Side-chain changes in a minibinder against a bacterial DUF306 domain-containing protein

The binder covered a surface of the target made of a helix and the proline-rich loops beside it. The helix offered a mixture of nonpolar and polar side chains, while the loops presented mainly small residues and rings.

Target sequence: MGRGTGDPPINEAWHVVYLAGHPLPRLPNGRVPALRLDGESVRVSGFTGCNRLGGSYLLAGDSLEFIGLTTTRMACSQPGASVEMVLMQNLESVSHWRRKGKELELLDAKGALLVRLAPAEEEKPSS

Starting binder, 63 residues: QYDYNYELVKYEFVNKGGEKKVLATLFDKKEKKERRFLMPAVKNPSVEYIQAYADLEDYYKLN

Modelled complex:
């Protein structure tokens, strides 16, 4: 409880793989919802499944809170529109983080799992 | 302004295994019957969240 949960989840690219009780399958066109917490600017950025998201965060020990989350306003088709709505609402409830192996878990105030993320890789490597 | 597959009829907060959840009753517009969904109790759950969650639940089961 008073010990850290490993390295803070900053300056790493994350893909959402689990959302609100379900594994998140790939969306049409292969795009994956994503988050990155920038340690220098203290900003969060990402992709909701439809729009880009942005905001700030507070991180202290195992506590994490997203603040001022917004999205761009592109028109969304399904299922991207639903993924965006569910993701944004669950991010508003995040209160804690923990690492599990290579994955990151975001939890509510009672410790319930809201979002699980895996390390992201480059989408299209060049050779 | 999305056209969700369900229309919210009502919801309530419930405790399941010590966790606060939303239990929602939604009208399935395609099947013309009510269904119930259990979902995370996010802060201030909106009608849009509840309807989006139900759509996403179906998406997972079909894909």
């Amino acid at each position: 409880m008073g010990r850290g949960t490993g390295d803070p989840p900053i300056n790493e690219a994350w893909h959402v793989v689990y959302l609100a009780g379900h594994p998140l399958p790939r969306l049409p066109n292969g795009r994956v919802p994503a988050l990155r917490l920038d340690g220098e600017s203290v900003r969060v950025s990402g992709f909701t499944g439809c729009n880009r998201l942005g905001g700030s965060y507070l991180l202290a020990g195992d506590s994490l809170e997203f603040i001022g989350l917004t999205t761009t306003r592109m028109a969304c088709s399904q299922p991207g529109a639903s993924v965006e709505m569910v993701l944004m609402q669950n991010l508003e409830s995040v209160s804690h983080w923990r690492r599990k192996g290579k994955e990151l878990e975001l939890l509510d105030a009672k410790g319930a799992l809201l979002v699980r993320l895996a390390p992201a890789e480059e989408e299209k490597p060049s050779s | 302004q999305y056209d969700y597959n369900y229309e919210l009829v009502k919801y309530e907060f419930v405790n399941k295994g010590g966790e606060k959840k939303v239990l929602a009753t939604l009208f399935d517009k395609k099947e013309k019957k009510e269904r119930r969904f259990l979902m995370p109790a996010v802060k201030n759950p909106s009608v849009e969240y509840i309807q989006a969650y139900a759509d996403l639940e179906d998406y997972y089961k079909l894909n």

In the starting model, the binder's helix lay across target Ser82, Val83, Met85, Val86 and Gln89 and reached the loop running from Ala20 to Pro25. Binder loops made further contacts around the edges. All structures and outcomes here were computed, with each verdict resting on a predicted model of the interface and none on an experiment. Every design was made from the current lead, initially the starting binder, and compared with it. Swaps always refer to binder residues.

(1) The first design combined Y2E, E48W and L56M, and predicted affinity fell sharply. Binder Tyr2, in a loop, had rested on target Cys76 and Ala81, while in the helix Glu48 had met Met85 and Leu56 had met Val83 and Val86. The variant could not be placed reliably, so its contacts were unknown. A new charge, added bulk or a more flexible side chain could each have disturbed the fit.

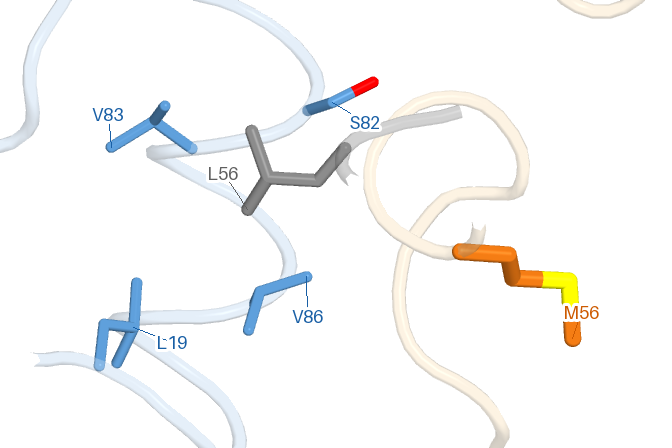
L56M, laid onto the earlier design's pose near target Ser82, Val83 and Val86, with the old side chain gray, the new one orange and target residues blue. These views use one predicted model apiece and draw its polar contacts as dashes; a bond that most other predictions lack is treated as absent in the text.

(2) A52R, in the binder's helix, gave a predicted loss. Ala52 had sat against target Ser82 and Met85, and with arginine the model found no dependable arrangement. A long, charged side chain probably could not be accommodated where a methyl group had sufficed.

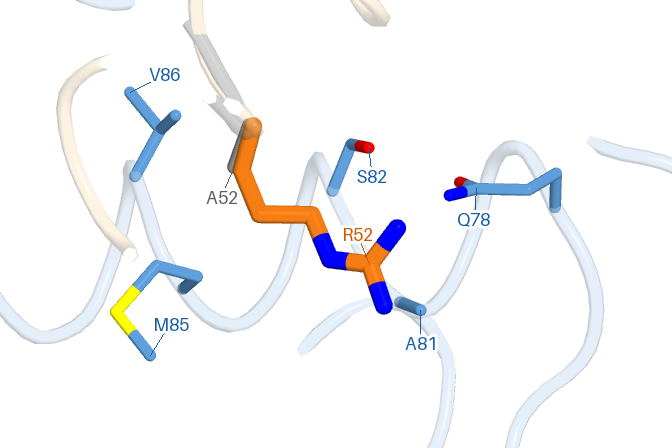
A52R with target Ser82, Met85 and Val86.

(3) With E19W, V42L and Y49E together, predicted binding was much weaker. Binder Glu19, on a strand, had only grazed target Ala112, and Val42, in a loop, had touched Gln89 and Asn90. Tyr49 in the helix had covered Met85, Val86 and Gln89. Trading its ring for a carboxylate on that partly nonpolar patch was a plausible cause, but the pose was uncertain and the swaps were not separated.

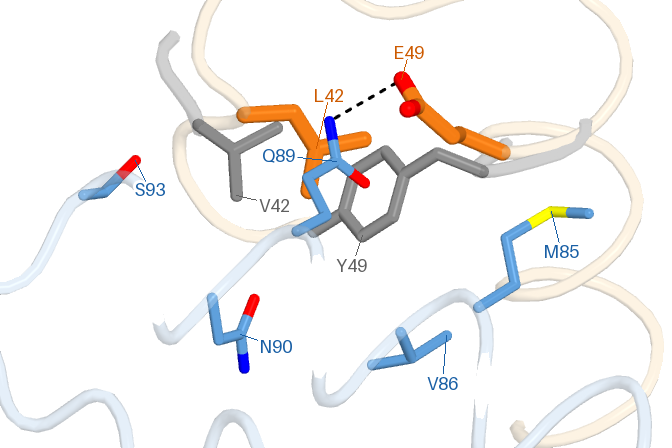
Y49E and V42L beside target Met85, Val86, Gln89 and Asn90.

(4) The combination of Y2L, E57K and Y60R was predicted to be harmful. Besides replacing Tyr2, it removed binder Glu57, which had hydrogen-bonded to target His22, and Tyr60, which had lain along His22 to Pro25. No trustworthy complex emerged. Flexible, positive side chains at this end of the helix may have matched the target's histidine and proline rings poorly.

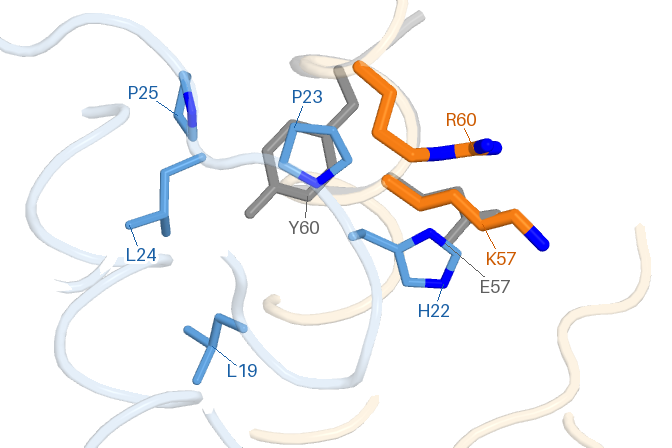
Y60R and E57K near target His22, Pro23, Leu24 and Pro25.

(5) Y53L, E57W and Y60F, all in the helix, produced a large predicted gain, and this design became the current lead. Binder Leu53 kept the tyrosine's contacts with target Ala20 and Val86 but gave up its hydrogen bond to the Ala20 backbone. Trp57 lay against His22 without the glutamate's hydrogen bond, and Phe60 settled on Pro25 and Leu27. Nearby, binder Tyr59 moved from Pro25 to Pro28, and Leu62 reached His22 through both packing and a backbone hydrogen bond. The target loop appeared to favor nonpolar cover over the former polar pairings, although no single swap could be credited.

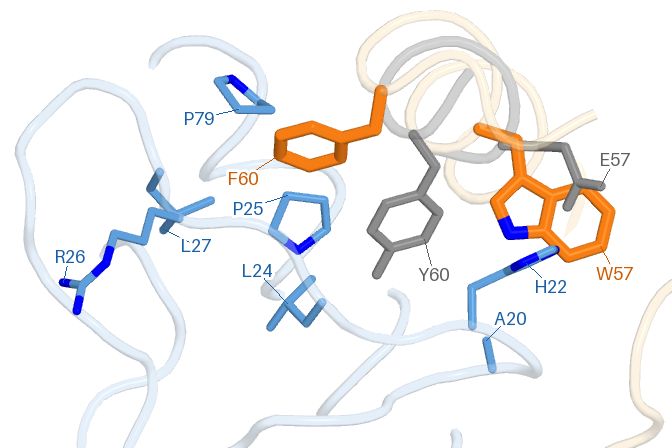
Y60F and E57W with target His22, Pro25, Leu27 and Pro79.

(6) E19R with S46N lowered predicted affinity. Binder Arg19 kept the contact that Glu19 now made with target Ala112 and added a hydrogen bond to the Lys110 backbone. In the loop before the binder's helix, Asn46 only brushed Gln89, to which Ser46 had made a backbone hydrogen bond. Binder Tyr49 also gained a bond to Asn90, so the contacts did not clearly explain the decline.

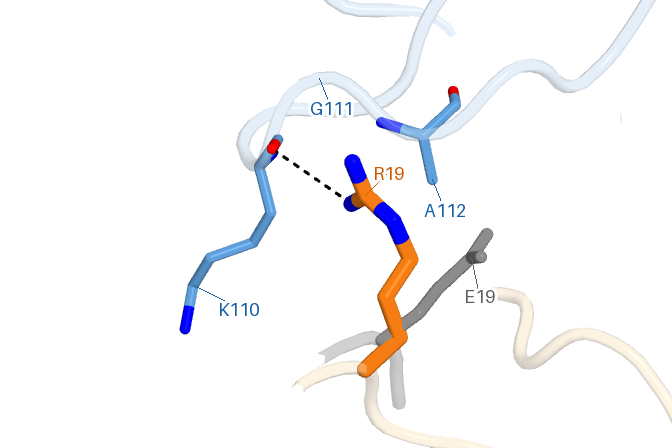
E19R near target Lys110, Gly111 and Ala112.

(7) Swapping E48W and D55K in the helix led to a large predicted loss. Binder Trp48 touched target Met85 as glutamate had, and Lys55 leaned on Gln78, which Asp55 had scarcely reached. Binder Tyr49 bonded to Asn90 and the Ala52 backbone to Ser82, while the Ser46 bond to Gln89 disappeared. The longer side chains, or the removal of negative charge, may have unsettled the helix's fit.

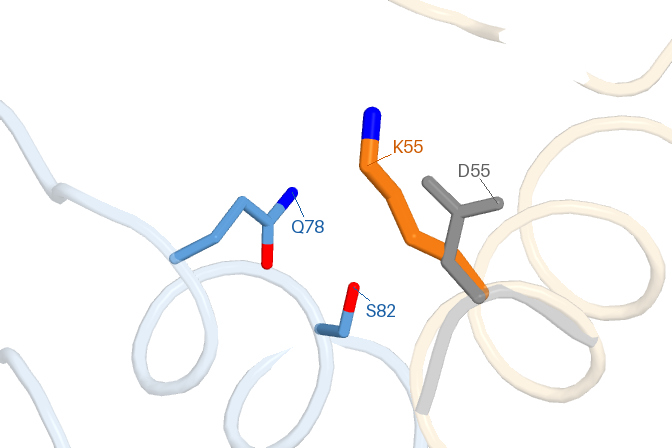
D55K beside target Gln78 and Ser82.

(8) Y2W, K43L and A52N made predicted binding far weaker. Binder Trp2 moved onto target Gln78, abandoning the tyrosine's packing on Cys76 and Ala81 and its hydrogen bond to the Cys76 backbone. Leu43, in a loop, kept a backbone bond to Ser93 but lost the lysine's packing there. Asn52 stayed on Ser82 and Met85 and even hydrogen-bonded to Ser82. Crowding at position 52 would agree with the arginine result, though the other swaps could have contributed.

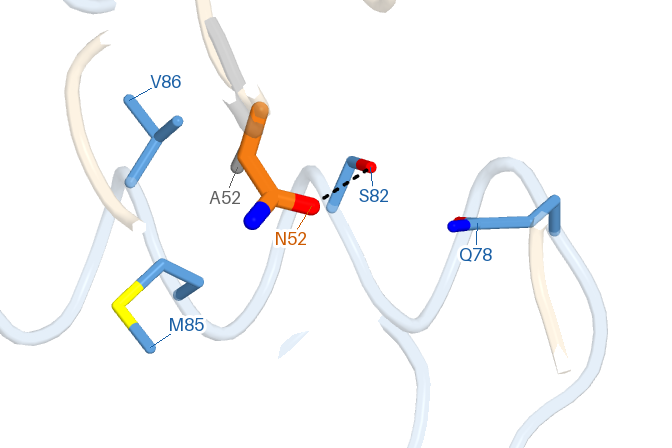
A52N with target Ser82, Met85 and Val86.

(9) L53K alone was predicted to be very harmful. Binder Leu53 had bridged target Ala20 and Val86, and the lysine variant had no reliable placement. The likely reason was the cost of burying a charge between nonpolar side chains.

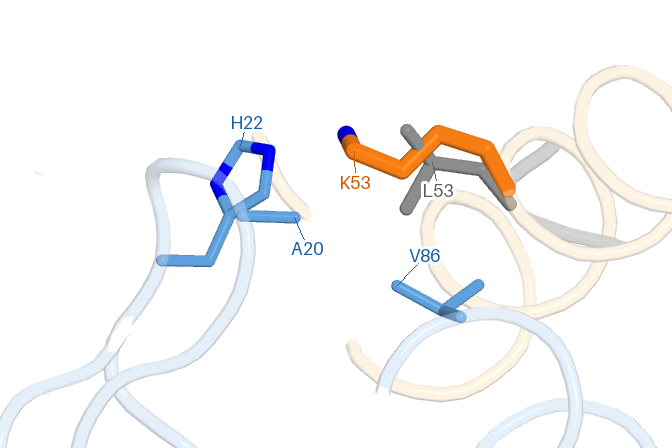
L53K near target Ala20, His22 and Val86.

(10) After E48D, predicted affinity fell. Binder Asp48 still touched target Met85, but the distant backbone bond from binder Leu62 to His22 was lost. Aspartate has the same charge as glutamate with less reach and a lower helix propensity, so a subtle change in the helix's seating was possible.

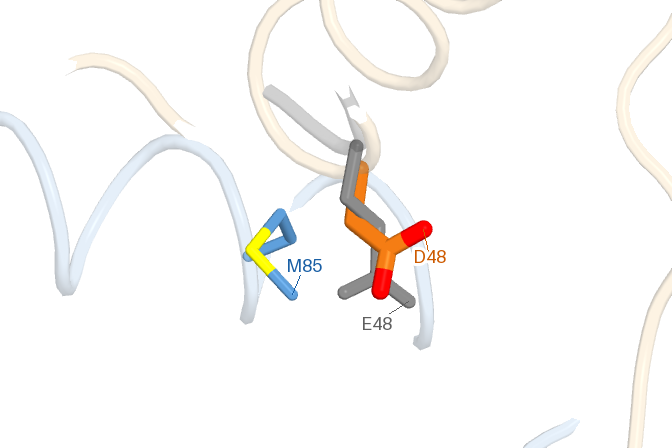
E48D beside target Met85.

(11) Y59N, late in the helix, brought a large predicted loss. Binder Tyr59 had packed against target Pro28 and Pro79, whereas asparagine made only glancing contact with Gln78 and Pro79. New contacts elsewhere, including binder Leu62 on Pro25, did not compensate. Aromatic faces pack well against proline rings, and a short amide presumably could not replace that surface.

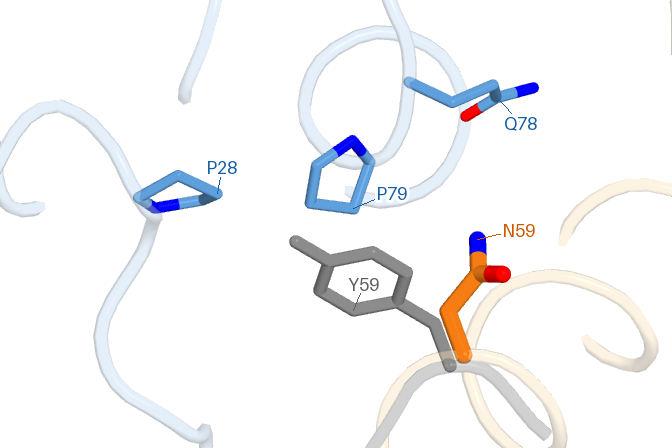
Y59N with target Pro28, Gln78 and Pro79.

(12) The design carrying P45H and D55P was predicted to bind much more weakly. Binder His45, in a loop, lost the proline's faint contact with target Gln89, and Pro55 only skimmed Ser82. The binder shifted, with its Leu53 leaving Ala20 and its Tyr59 leaving Pro28. Proline lacks the backbone NH needed within a helix, so distortion at position 55 was a reasonable but unproven explanation.

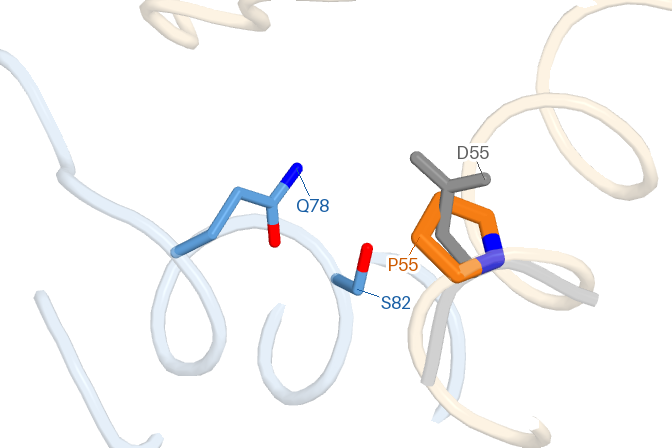
D55P near target Gln78 and Ser82.

(13) A52E caused a steep fall in predicted affinity. The alanine had fitted against target Ser82 and Met85, and with glutamate the binder's position became uncertain. Since side chains of either charge had now lost here, limited space seemed a better explanation than the sign of the charge.

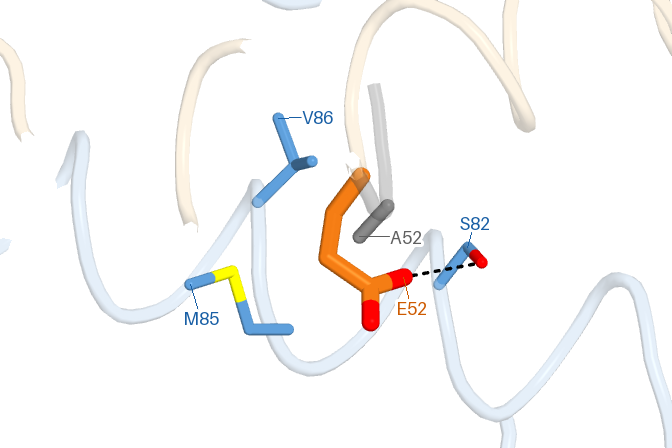
A52E with target Ser82, Met85 and Val86.

(14) V42I strengthened predicted binding and was carried forward in the current lead. In this binder loop, valine had touched target Asn90, whereas isoleucine packed against Gln89. Binder Tyr49 formed a hydrogen bond to Asn90, while Lys43 lost its hold on Ser93 and Ser46 its backbone bond to Gln89. The extra carbon may have filled the edge of the interface better. The Tyr49 bond had also appeared in losing designs, so it could not account for the gain by itself.

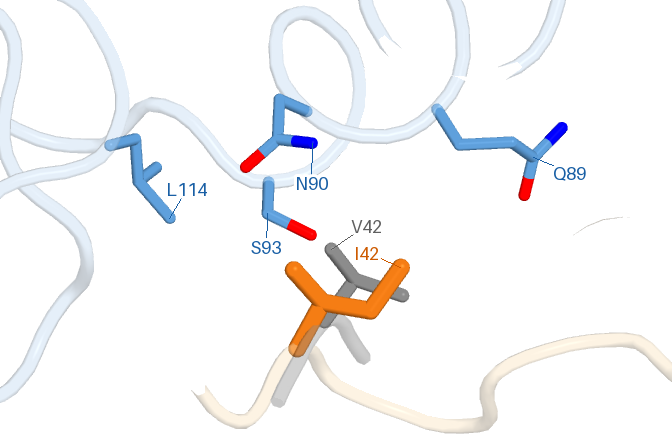
V42I near target Gln89, Asn90, Ser93 and Leu114.

(15) Y2F was predicted to be harmless but no improvement, and the current lead kept its tyrosine. Binder Phe2 stayed on target Ala81 while losing both the packing and the hydrogen bond at Cys76. The hydroxyl group therefore seemed to contribute little.

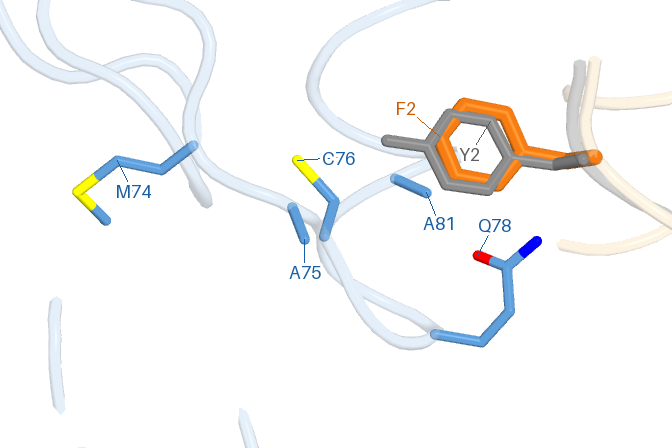
Y2F beside target Cys76, Gln78 and Ala81.

(16) P40Y, K43Y and Y59D together incurred a large predicted loss. On a binder strand, Tyr40 extended the proline's contact with target Ala20 to Gly21, while Tyr43 made no lasting contact where lysine had grazed Ser93. Asp59 lost Pro28 and hardly reached Pro79. Binder Phe60 also left Leu27 and Pro79 for His22. The result resembled Y59N, pointing to the missing ring at position 59 without isolating it.

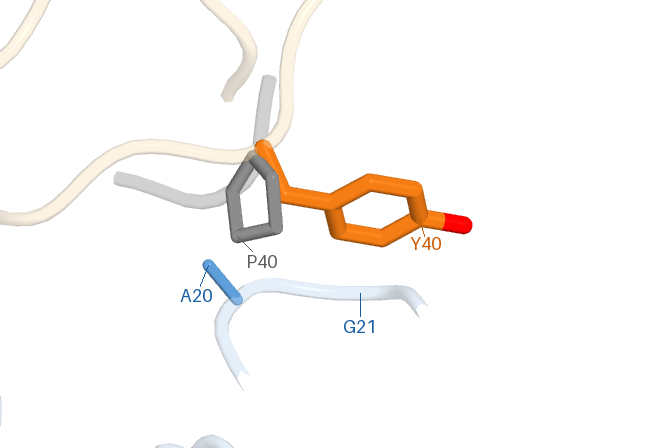
P40Y with target Ala20 and Gly21.

(17) With K43R and D55S, predicted affinity rose, and both swaps entered the current lead. Binder Arg43 remained as loosely associated with target Ser93 as lysine had been. Ser55 hydrogen-bonded to Ser82, which aspartate had only brushed, and binder Tyr4 came to rest on the same residue. A small, neutral hydroxyl appeared well matched to that serine, although the swaps were not tested separately.

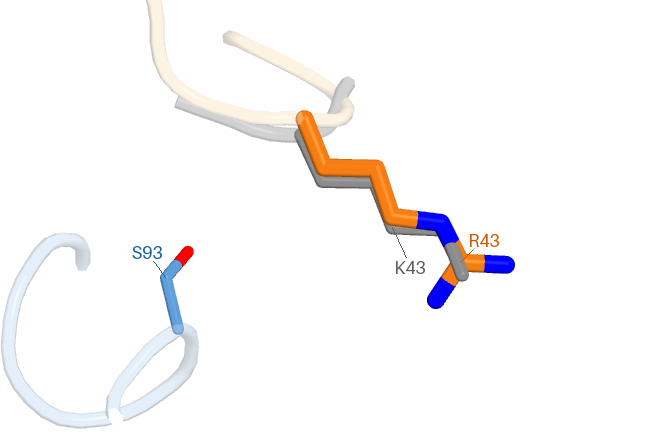
K43R near target Ser93.

(18) A52L was predicted to be strongly harmful. Binder Leu52 touched target Ser82 and Met85 as alanine had, and Leu56 gained contact with Ser82, but Tyr4 and Ser55 both lost their interactions with that residue. Even a nonpolar replacement lost here, supporting the inference that size was the constraint.

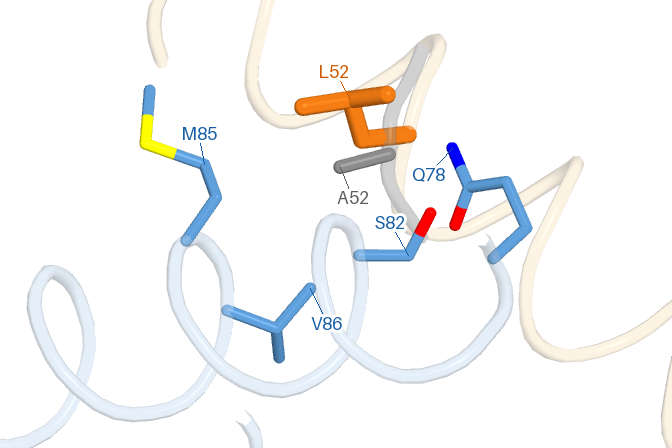
A52L with target Ser82, Met85 and Val86.

Design 17 was the best overall, carrying V42I, K43R, Y53L, D55S, E57W and Y60F. Its interface was modelled with confidence, and its predicted binding was far stronger than that of the starting binder.

Final binder: QYDYNYELVKYEFVNKGGEKKVLATLFDKKEKKERRFLMPAIRNPSVEYIQALASLWDYFKLN

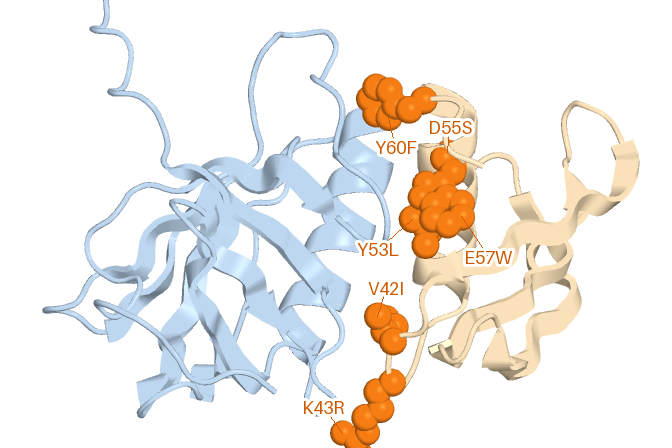
The final complex, with the target pale blue, the binder pale orange and side chains that differ from the start as orange spheres.

The predictions favored a binder helix with a compact center and a largely nonpolar face. Binder position 52 suited alanine against target Ser82 and Met85, and position 53 suited leucine between Ala20 and Val86, with Leu56 alongside on Val83. Aromatic rings were favored toward the target's loops: Tyr59 on Pro79, and, as part of a joint change, Trp57 on His22 and Phe60 on Pro25, Leu27 and Pro79. At the other end, the best model placed binder Tyr49 over Val86 and Gln89, with glutamate preferred to aspartate at 48 and isoleucine to valine at 42. Serine at 55 appeared to suit target Ser82, and position 2 accepted tyrosine or phenylalanine. The predictions argued against enlarging position 52, placing a charge at 53, putting a short polar residue at 59 and, less certainly, introducing proline into the helix. Added hydrogen bonds were a poor guide on their own, and close packing seemed to matter more on this surface.